User: What is the target?

Expert: It is the delta subunit of ATP synthase from Eubacteriales, or possibly one domain of it.

User: Here are the starting sequences.

Target: MKTQTSKSQIYCPMAAIRYARVLYEVGVPKEAVQKTREIFEEVPQLHEIFANPTIELQKKMNVVDRVFPKEIRNFLKVACRYQRMNLIEDIFTAYDRYCDEQNQVLNAVLTCIQPPTEEQKKGMEAFLCKKYGAKSAKIEVRQDKALLGGFILRVGSDEYDWSMKGRLNRLEQRLTWR

Binder: GDEEALRRILREVRKNPGNLIDYVLEALIITVQAPNRFKDAGPGYSREAMRAYIKKLSDLYNEIVALVKEVEKELASQ

Predicted structure:
């Protein structure tokens, strides 16, 4: 029995989502995207320079040409021009989600008291892949101490609530349904 | 190497303070490119060793930024 679902909240500004889709659709090689991500992770000061509005745009463009793979330079220059480099981490997060959607990777959120064993996790992945026709599933595990027992599995707008709280709610609904 | 290049920039800031942001940007570029040179030195790169190397260069970069800010204040007071 499905209950009304709430999506896992992944905070990404709409601008970051739009840039991430462009990054994917332009066809920048995934290795160039990964290299760029690593550069920002390893030298966080780089983000500060691009976010600084007092630095002349052409100087920022020159930095892009000197440090990033050639395949992503035009994308990064557009982000610089429109002052969106402050969103670069959100863009990469949204890019991962968009890639998963395009590659038929199902994303699910498991709410539980105790993390599942690897065998349980593999079983849930197989269930989801079969149920939804996906090639693979990624399960994000969240622990919720307020859960009385069991687990809740959310996929998109669908929710599979096998928690004790869910069982009690369903019983309550039956007793009061009118 | 990379450390020596950053120390050269550190010495030049006060000698030639005409375009201070360029020192910061060049120091940043050296720091950002260092992981590539580290990885190119051998197939068995260690993530821990690379992080330590980047940390060392980042500290020098921060010193350059601090010096640039100090010189900017001195020039503004003239």
């Amino acid at each position: 029995m499905k209950t009304q679902t709430s999506k896992s909240q992944i905070y990404c500004p709409m601008a970051a989502i739009r840039y991430a889709r462009v990054l994917y659709e332009v066809g920048v090689p995934k290795e160039a995207v990964q290299k760029t991500r690593e550069i920002f992770e390893e030298v966080p000061q780089l983000h500060e320079i691009f976010a600084n509005p007092t630095i002349e745009l052409q100087k920022k463009m020159n930095v892009v040409d000197r440090v990033f793979p050639k395949e992503i330079r035009n994308f990064l220059k557009v982000a610089c021009r429109y002052q969106r480099m402050n969103l670069i981490e959100d863009i990469f997060t949204a890019y991962d989600r968009y890639c998963d959607e395009q590659n038929q990777v199902l994303n699910a959120v498991l709410t539980c008291i105790q993390p599942p064993t690897e065998e349980q996790k593999k079983g849930m992945e197989a269930f989801l892949c079969k149920k939804y026709g996906a090639k693979s599933a990624k399960i994000e595990v969240r622990q919720d101490k307020a859960l009385l027992g069991g687990f809740i599995l959310r996929v998109g707008s669908d929710e599979y609530d096998w928690s004790m709280k869910g069982r009690l709610n369903r019983l309550e609904q039956r007793l009061t349904w009118r | 190497g990379d450390e020596e290049a950053l120390r050269r920039i550190l010495r030049e800031v006060r000698k030639n303070p005409g375009n201070l942001i360029d020192y910061v940007l060049e120091a940043l570029i050296i720091t950002v490119q260092a992981p590539n040179r580290f990885k190119d030195a051998g197939p068995g790169y260690s993530r821990e060793a690379m992080r330590a190397y980047i940390k060392k260069l980042s500290d020098l970069y921060n010193e350059i930024v601090a010096l640039v800010k100090e010189v900017e204040k001195e020039l503004a007071s003239q």

Where is the site?

Expert: It is a mostly helical surface where the target's V43, L46, I49, I55, V63 and V67 lie among polar residues. The binder's second helix covers it with I21, L25, L28, I29, T31 and V32, while its D22 and E26 form salt bridges to the target's K59 and R66. All structures and outcomes here are computed, so they forecast binding without measuring it.

User: Take the template to be the best design so far. How does the binder mutant E26->Y/K39->P fare?

Expert: It is predicted to be severely damaging, with no reliable binding pose. Tyrosine lacks the charge that pairs E26 with the target's R66. K39 has no steady contact, but proline could disrupt its helix, so either substitution may be responsible.

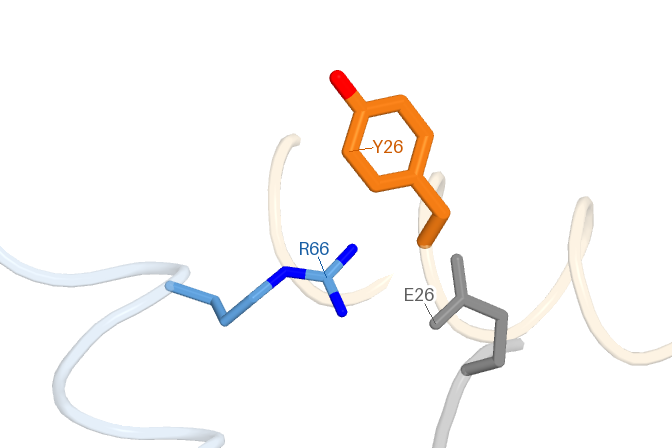
E26->Y overlaid on the template's pose by the target's R66, with the old side chain gray, the new one orange and target residues blue. Here and below, any dashes link polar atoms that lie close in one sampled model; some don't hold up in repeat predictions, and the text doesn't count them.

User: What about T31->V?

Expert: This is predicted to be advantageous, and becomes the template. Both side chains rest against the target's V43. Valine replaces a hydroxyl with a methyl in nearly the same shape, which probably suits that nonpolar neighbor.

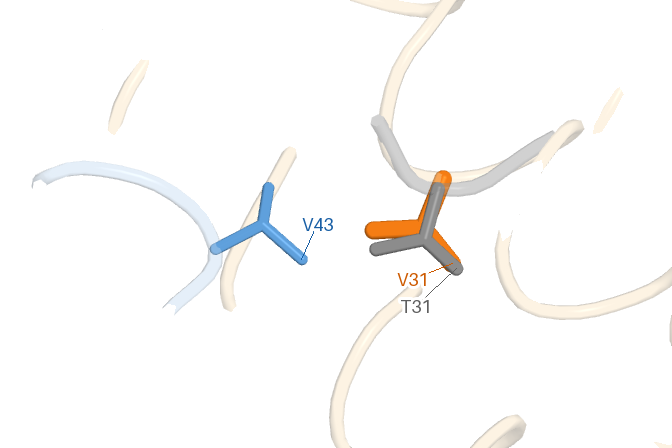
T31->V beside the target's V43.

User: And N19->W/V32->Y?

Expert: The pair is predicted to be very damaging, and the pose becomes uncertain. N19, in a loop, only grazes the target's K59, whereas V32 nestles against its V43, L46 and V67. Tyrosine may be too large there, though tryptophan could contribute.

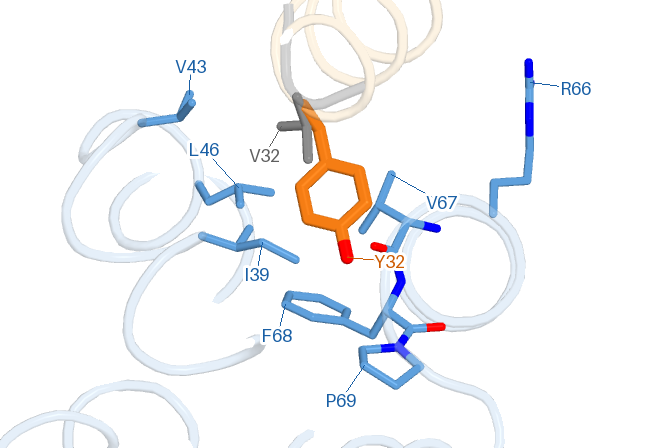
V32->Y overlaid on the template's pose among target residues including V43, L46 and V67.

User: How does Q33->Y/S58->N do?

Expert: It is predicted to be strongly damaging, leaving no dependable pose. Q33 hydrogen-bonds to the backbone of the target's R66, a bond that rigid tyrosine may not reproduce. S58, on the third helix, merely brushes the target's Q45.

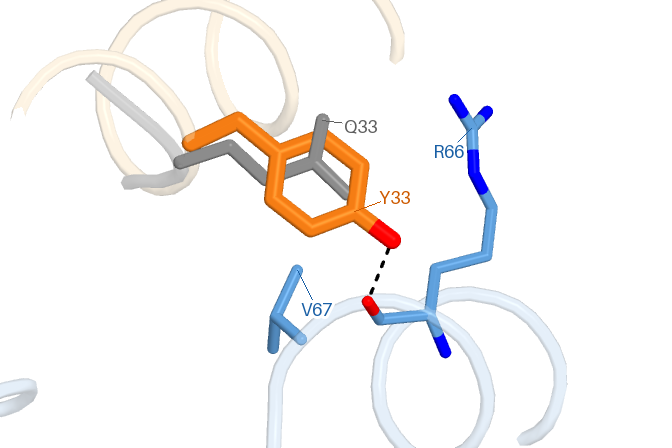
Q33->Y near the target's R66 and V67.

User: What happens with L67->E?

Expert: The substitution is predicted to be tolerated, with about the same result, so the template stays. Neither residue at this third-helix position keeps a contact with the target, which may explain the indifference.

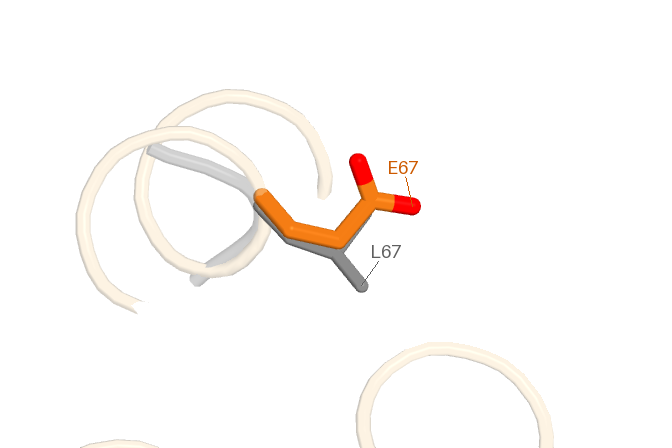
L67->E, with no target residue close enough to show.

User: And L25->H/R51->A?

Expert: This mutant is predicted to be highly damaging, and its placement is unresolved. L25 lies against the target's I49, K59 and V63, where a polar ring may fit poorly. Alanine also removes R51's salt bridge to the target's E42.

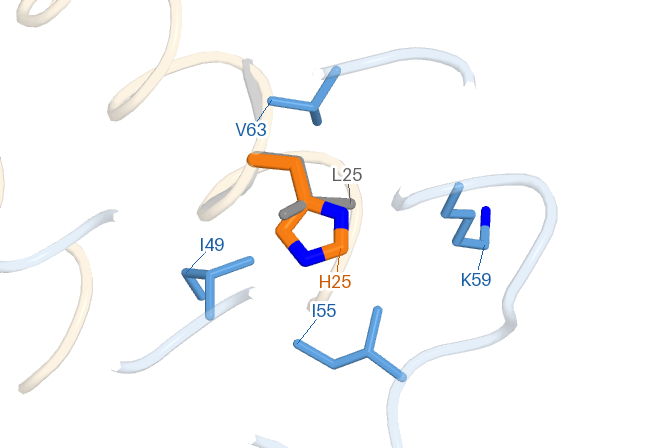
L25->H overlaid on the template's pose near the target's I49, I55, K59 and V63.

User: What does I21->Q/N62->D do?

Expert: It is predicted to be severely damaging. I21 packs against the target's I55 and K59; glutamine still touches I55 and hydrogen-bonds to K59 and the T54 backbone. The binder's D62 hydrogen-bonds to the target's Q45, which N62 hardly reaches. The contacts do not readily explain the drop, though new polar bonds may fail to repay the cost of shedding water.

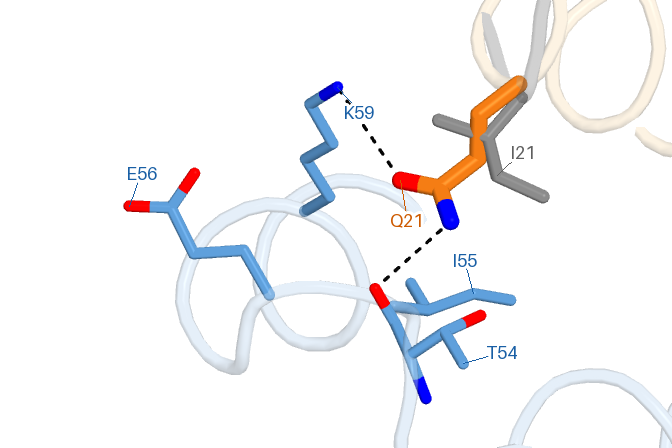
I21->Q with the target's T54, I55, E56 and K59.

User: How about D22->E/Y61->Q?

Expert: Together they are predicted to be very damaging, with no trustworthy pose. Glutamate keeps D22's charge, but its extra length may upset the salt bridge to the target's K59. Glutamine removes the ring that Y61 lays against the target's Q45.

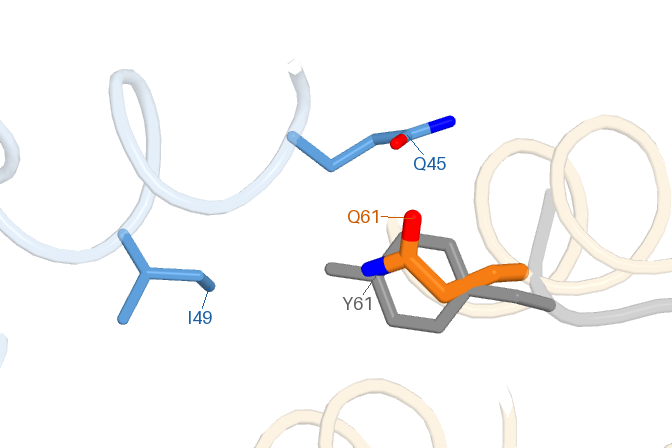
Y61->Q near the target's Q45 and I49.

User: And L28->N/Q33->D?

Expert: This is predicted to be heavily damaging, and no clear pose emerges. Polar asparagine is probably a poor replacement for L28 against the target's Q45, L46 and I49. Aspartate is shorter than Q33 and cannot donate a hydrogen bond to the target's R66 backbone.

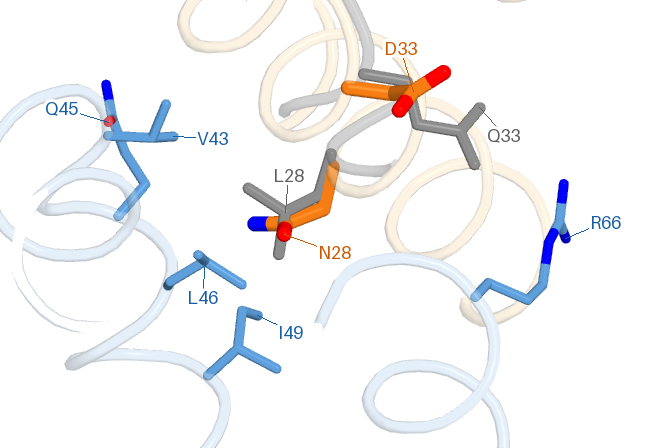
L28->N/Q33->D overlaid on the template's pose near the target's V43, Q45, L46, I49 and R66.

User: What comes of R51->S/N62->D?

Expert: The combination is predicted to be damaging. D62 again hydrogen-bonds to the target's Q45, but serine drops R51's salt bridge to the target's E42, and the binder's I54 loses touch with E42 too. Those losses may outweigh the new bond, or D62 may itself be unfavorable.

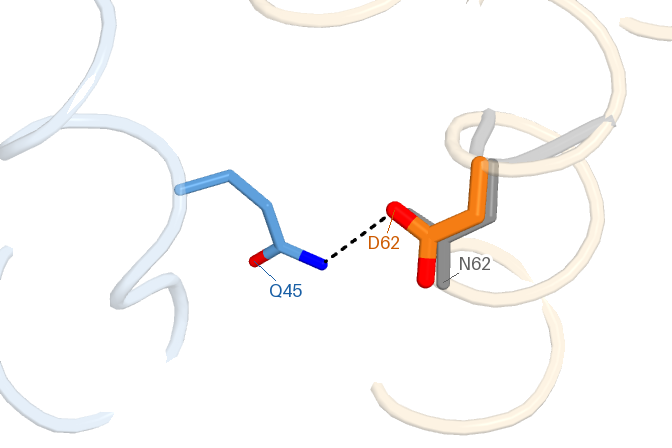
N62->D beside the target's Q45.

User: And I29->W/N62->T?

Expert: These are predicted to be strongly damaging, leaving the pose in doubt. I29 fits against the target's V63, R66 and V67, which tryptophan could crowd. N62 has little contact to lose, but its substitution cannot be excluded as a cause.

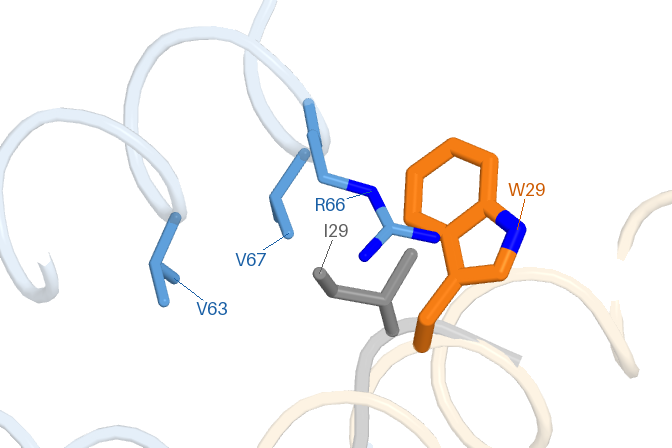
I29->W with the target's V63, R66 and V67.

User: How does L25->F/V32->M fare?

Expert: It is predicted to be severely damaging, without a credible pose. Both substitutions stay hydrophobic, yet add bulk where L25 meets the target's I49, K59 and V63, and where V32 meets its V43, L46 and V67.

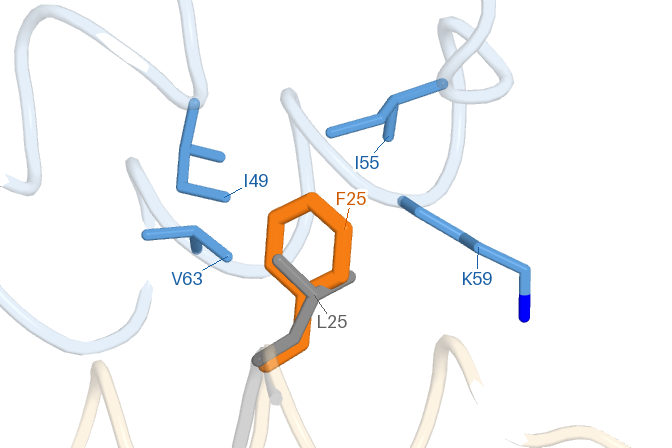
L25->F overlaid on the template's pose near the target's I49, I55, K59 and V63.

User: And L25->M/V32->M?

Expert: This too is predicted to be very damaging, with no settled pose. Flexible methionine in place of phenylalanine brings no rescue. The shared V32->M is a suspect, although the same target contacts may also need leucine's shape at binder position 25.

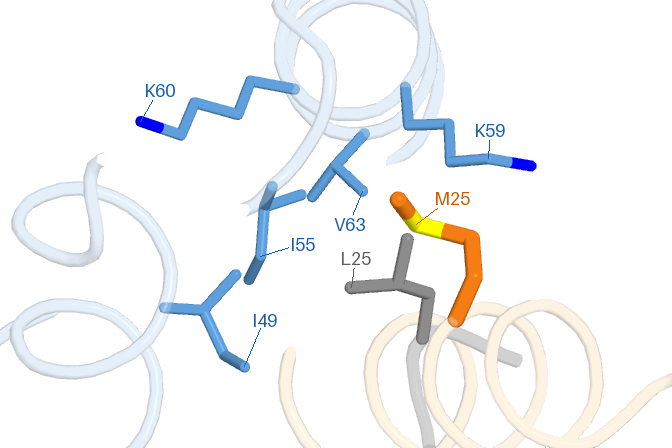
L25->M overlaid on the template's pose near the target's I49, I55, K59, K60 and V63.

User: What about I21->F/L28->F?

Expert: The mutant is predicted to be highly damaging, and cannot be placed reliably. Rings replace branched side chains against the target's I55 and K59 and its Q45, L46 and I49. Either might hold the helix away from the surface.

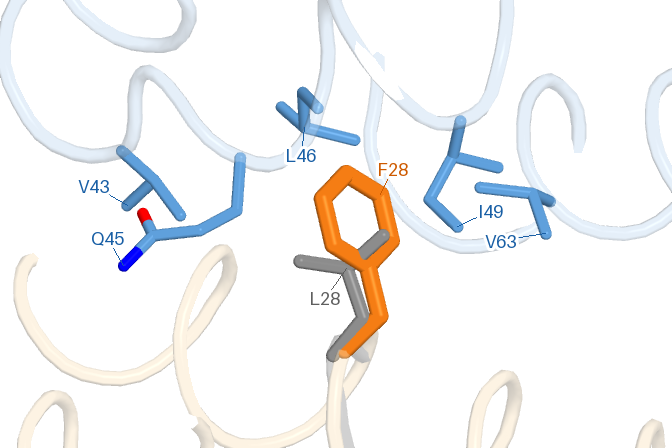
L28->F overlaid on the template's pose near the target's V43, Q45, L46, I49 and V63.

User: And V32->A/K39->R?

Expert: This pair is predicted to be strongly advantageous, and becomes the template. Alanine keeps valine's contacts with the target's V43, L46 and V67. Unlike K39, arginine engages the target, packing against E38 and forming a salt bridge with it.

Elsewhere, the binder's L25 reaches the target's I55, its P35 meets I39, and its N36 hydrogen-bonds to the V67 backbone, while its I21 leaves K59. A smaller residue 32 may let the helix settle differently, but the substitutions' effects cannot be separated.

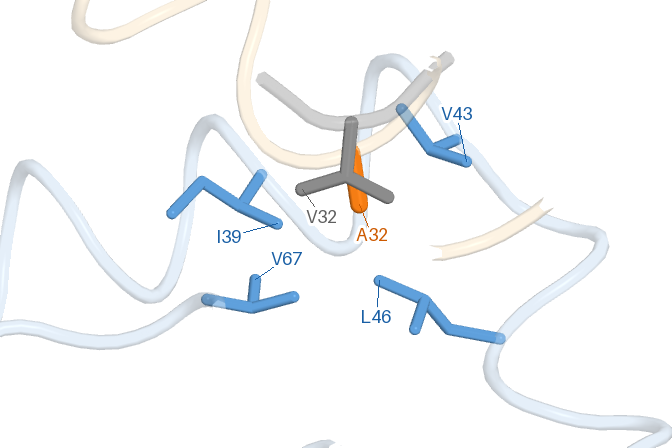
V32->A among the target's I39, V43, L46 and V67.

User: How does L28->I/P35->G do?

Expert: It is predicted to be advantageous, and is carried forward. Isoleucine retains leucine's contacts with the target's Q45, L46 and I49 and adds V43, while glycine gives up proline's contact with the target's I39. The binder's R39 switches its salt bridge from E38 to E42, its A32 leaves L46, and its M50 leaves E38. Better packing or a freer backbone could account for the gain.

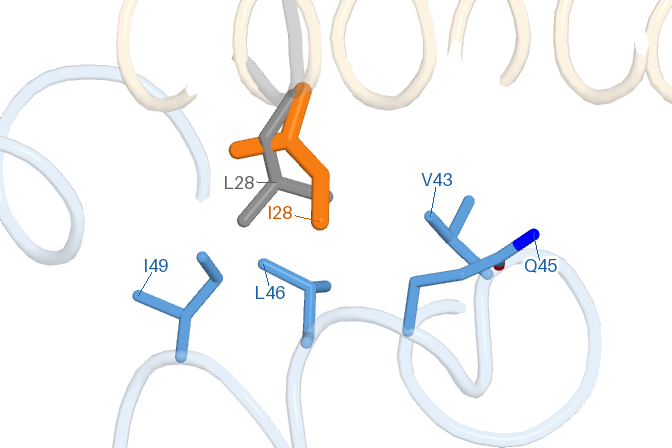
L28->I against the target's V43, Q45, L46 and I49.

User: Which design is best overall?

Expert: That last mutant, carrying L28->I/T31->V/V32->A/P35->G/K39->R. It is predicted to bind far better than the start, with a confidently modelled interface.

Final binder: GDEEALRRILREVRKNPGNLIDYVLEAIIIVAQAGNRFRDAGPGYSREAMRAYIKKLSDLYNEIVALVKEVEKELASQ

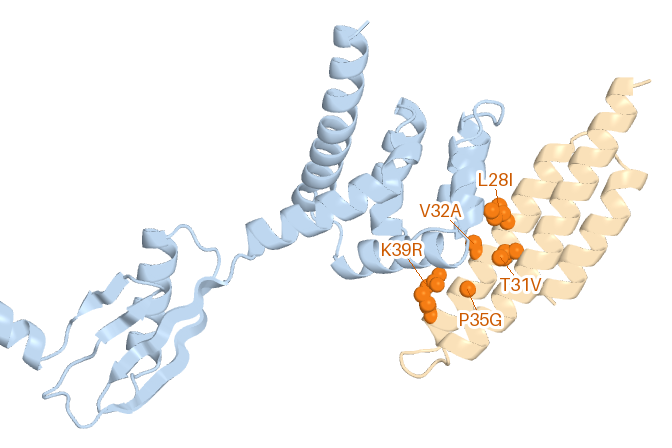
The final complex, with the target pale blue, the binder pale orange and side chains that differ from the start as orange spheres.

User: What does this target want from a binder?

Expert: The predictions favor a helix with compact aliphatic side chains. Binder I21 and L25 cover the target's I55, I28 spans its V43, L46 and I49, V31 meets its V43, and I29 and a small A32 meet its V67.

Around that core they favor complementary charges, with binder D22, E26, R39 and D40 pairing with the target's K59, R66, E42 and K35. Binder Q33 and N36 supply amides that hydrogen-bond to the target's backbone, and third-helix M50 and Y61 rest on its E42 and Q45.

They disfavor bulky or polar replacements in the core and the removal of salt bridges. Most of that evidence comes from paired substitutions, so the preference at any one position remains tentative.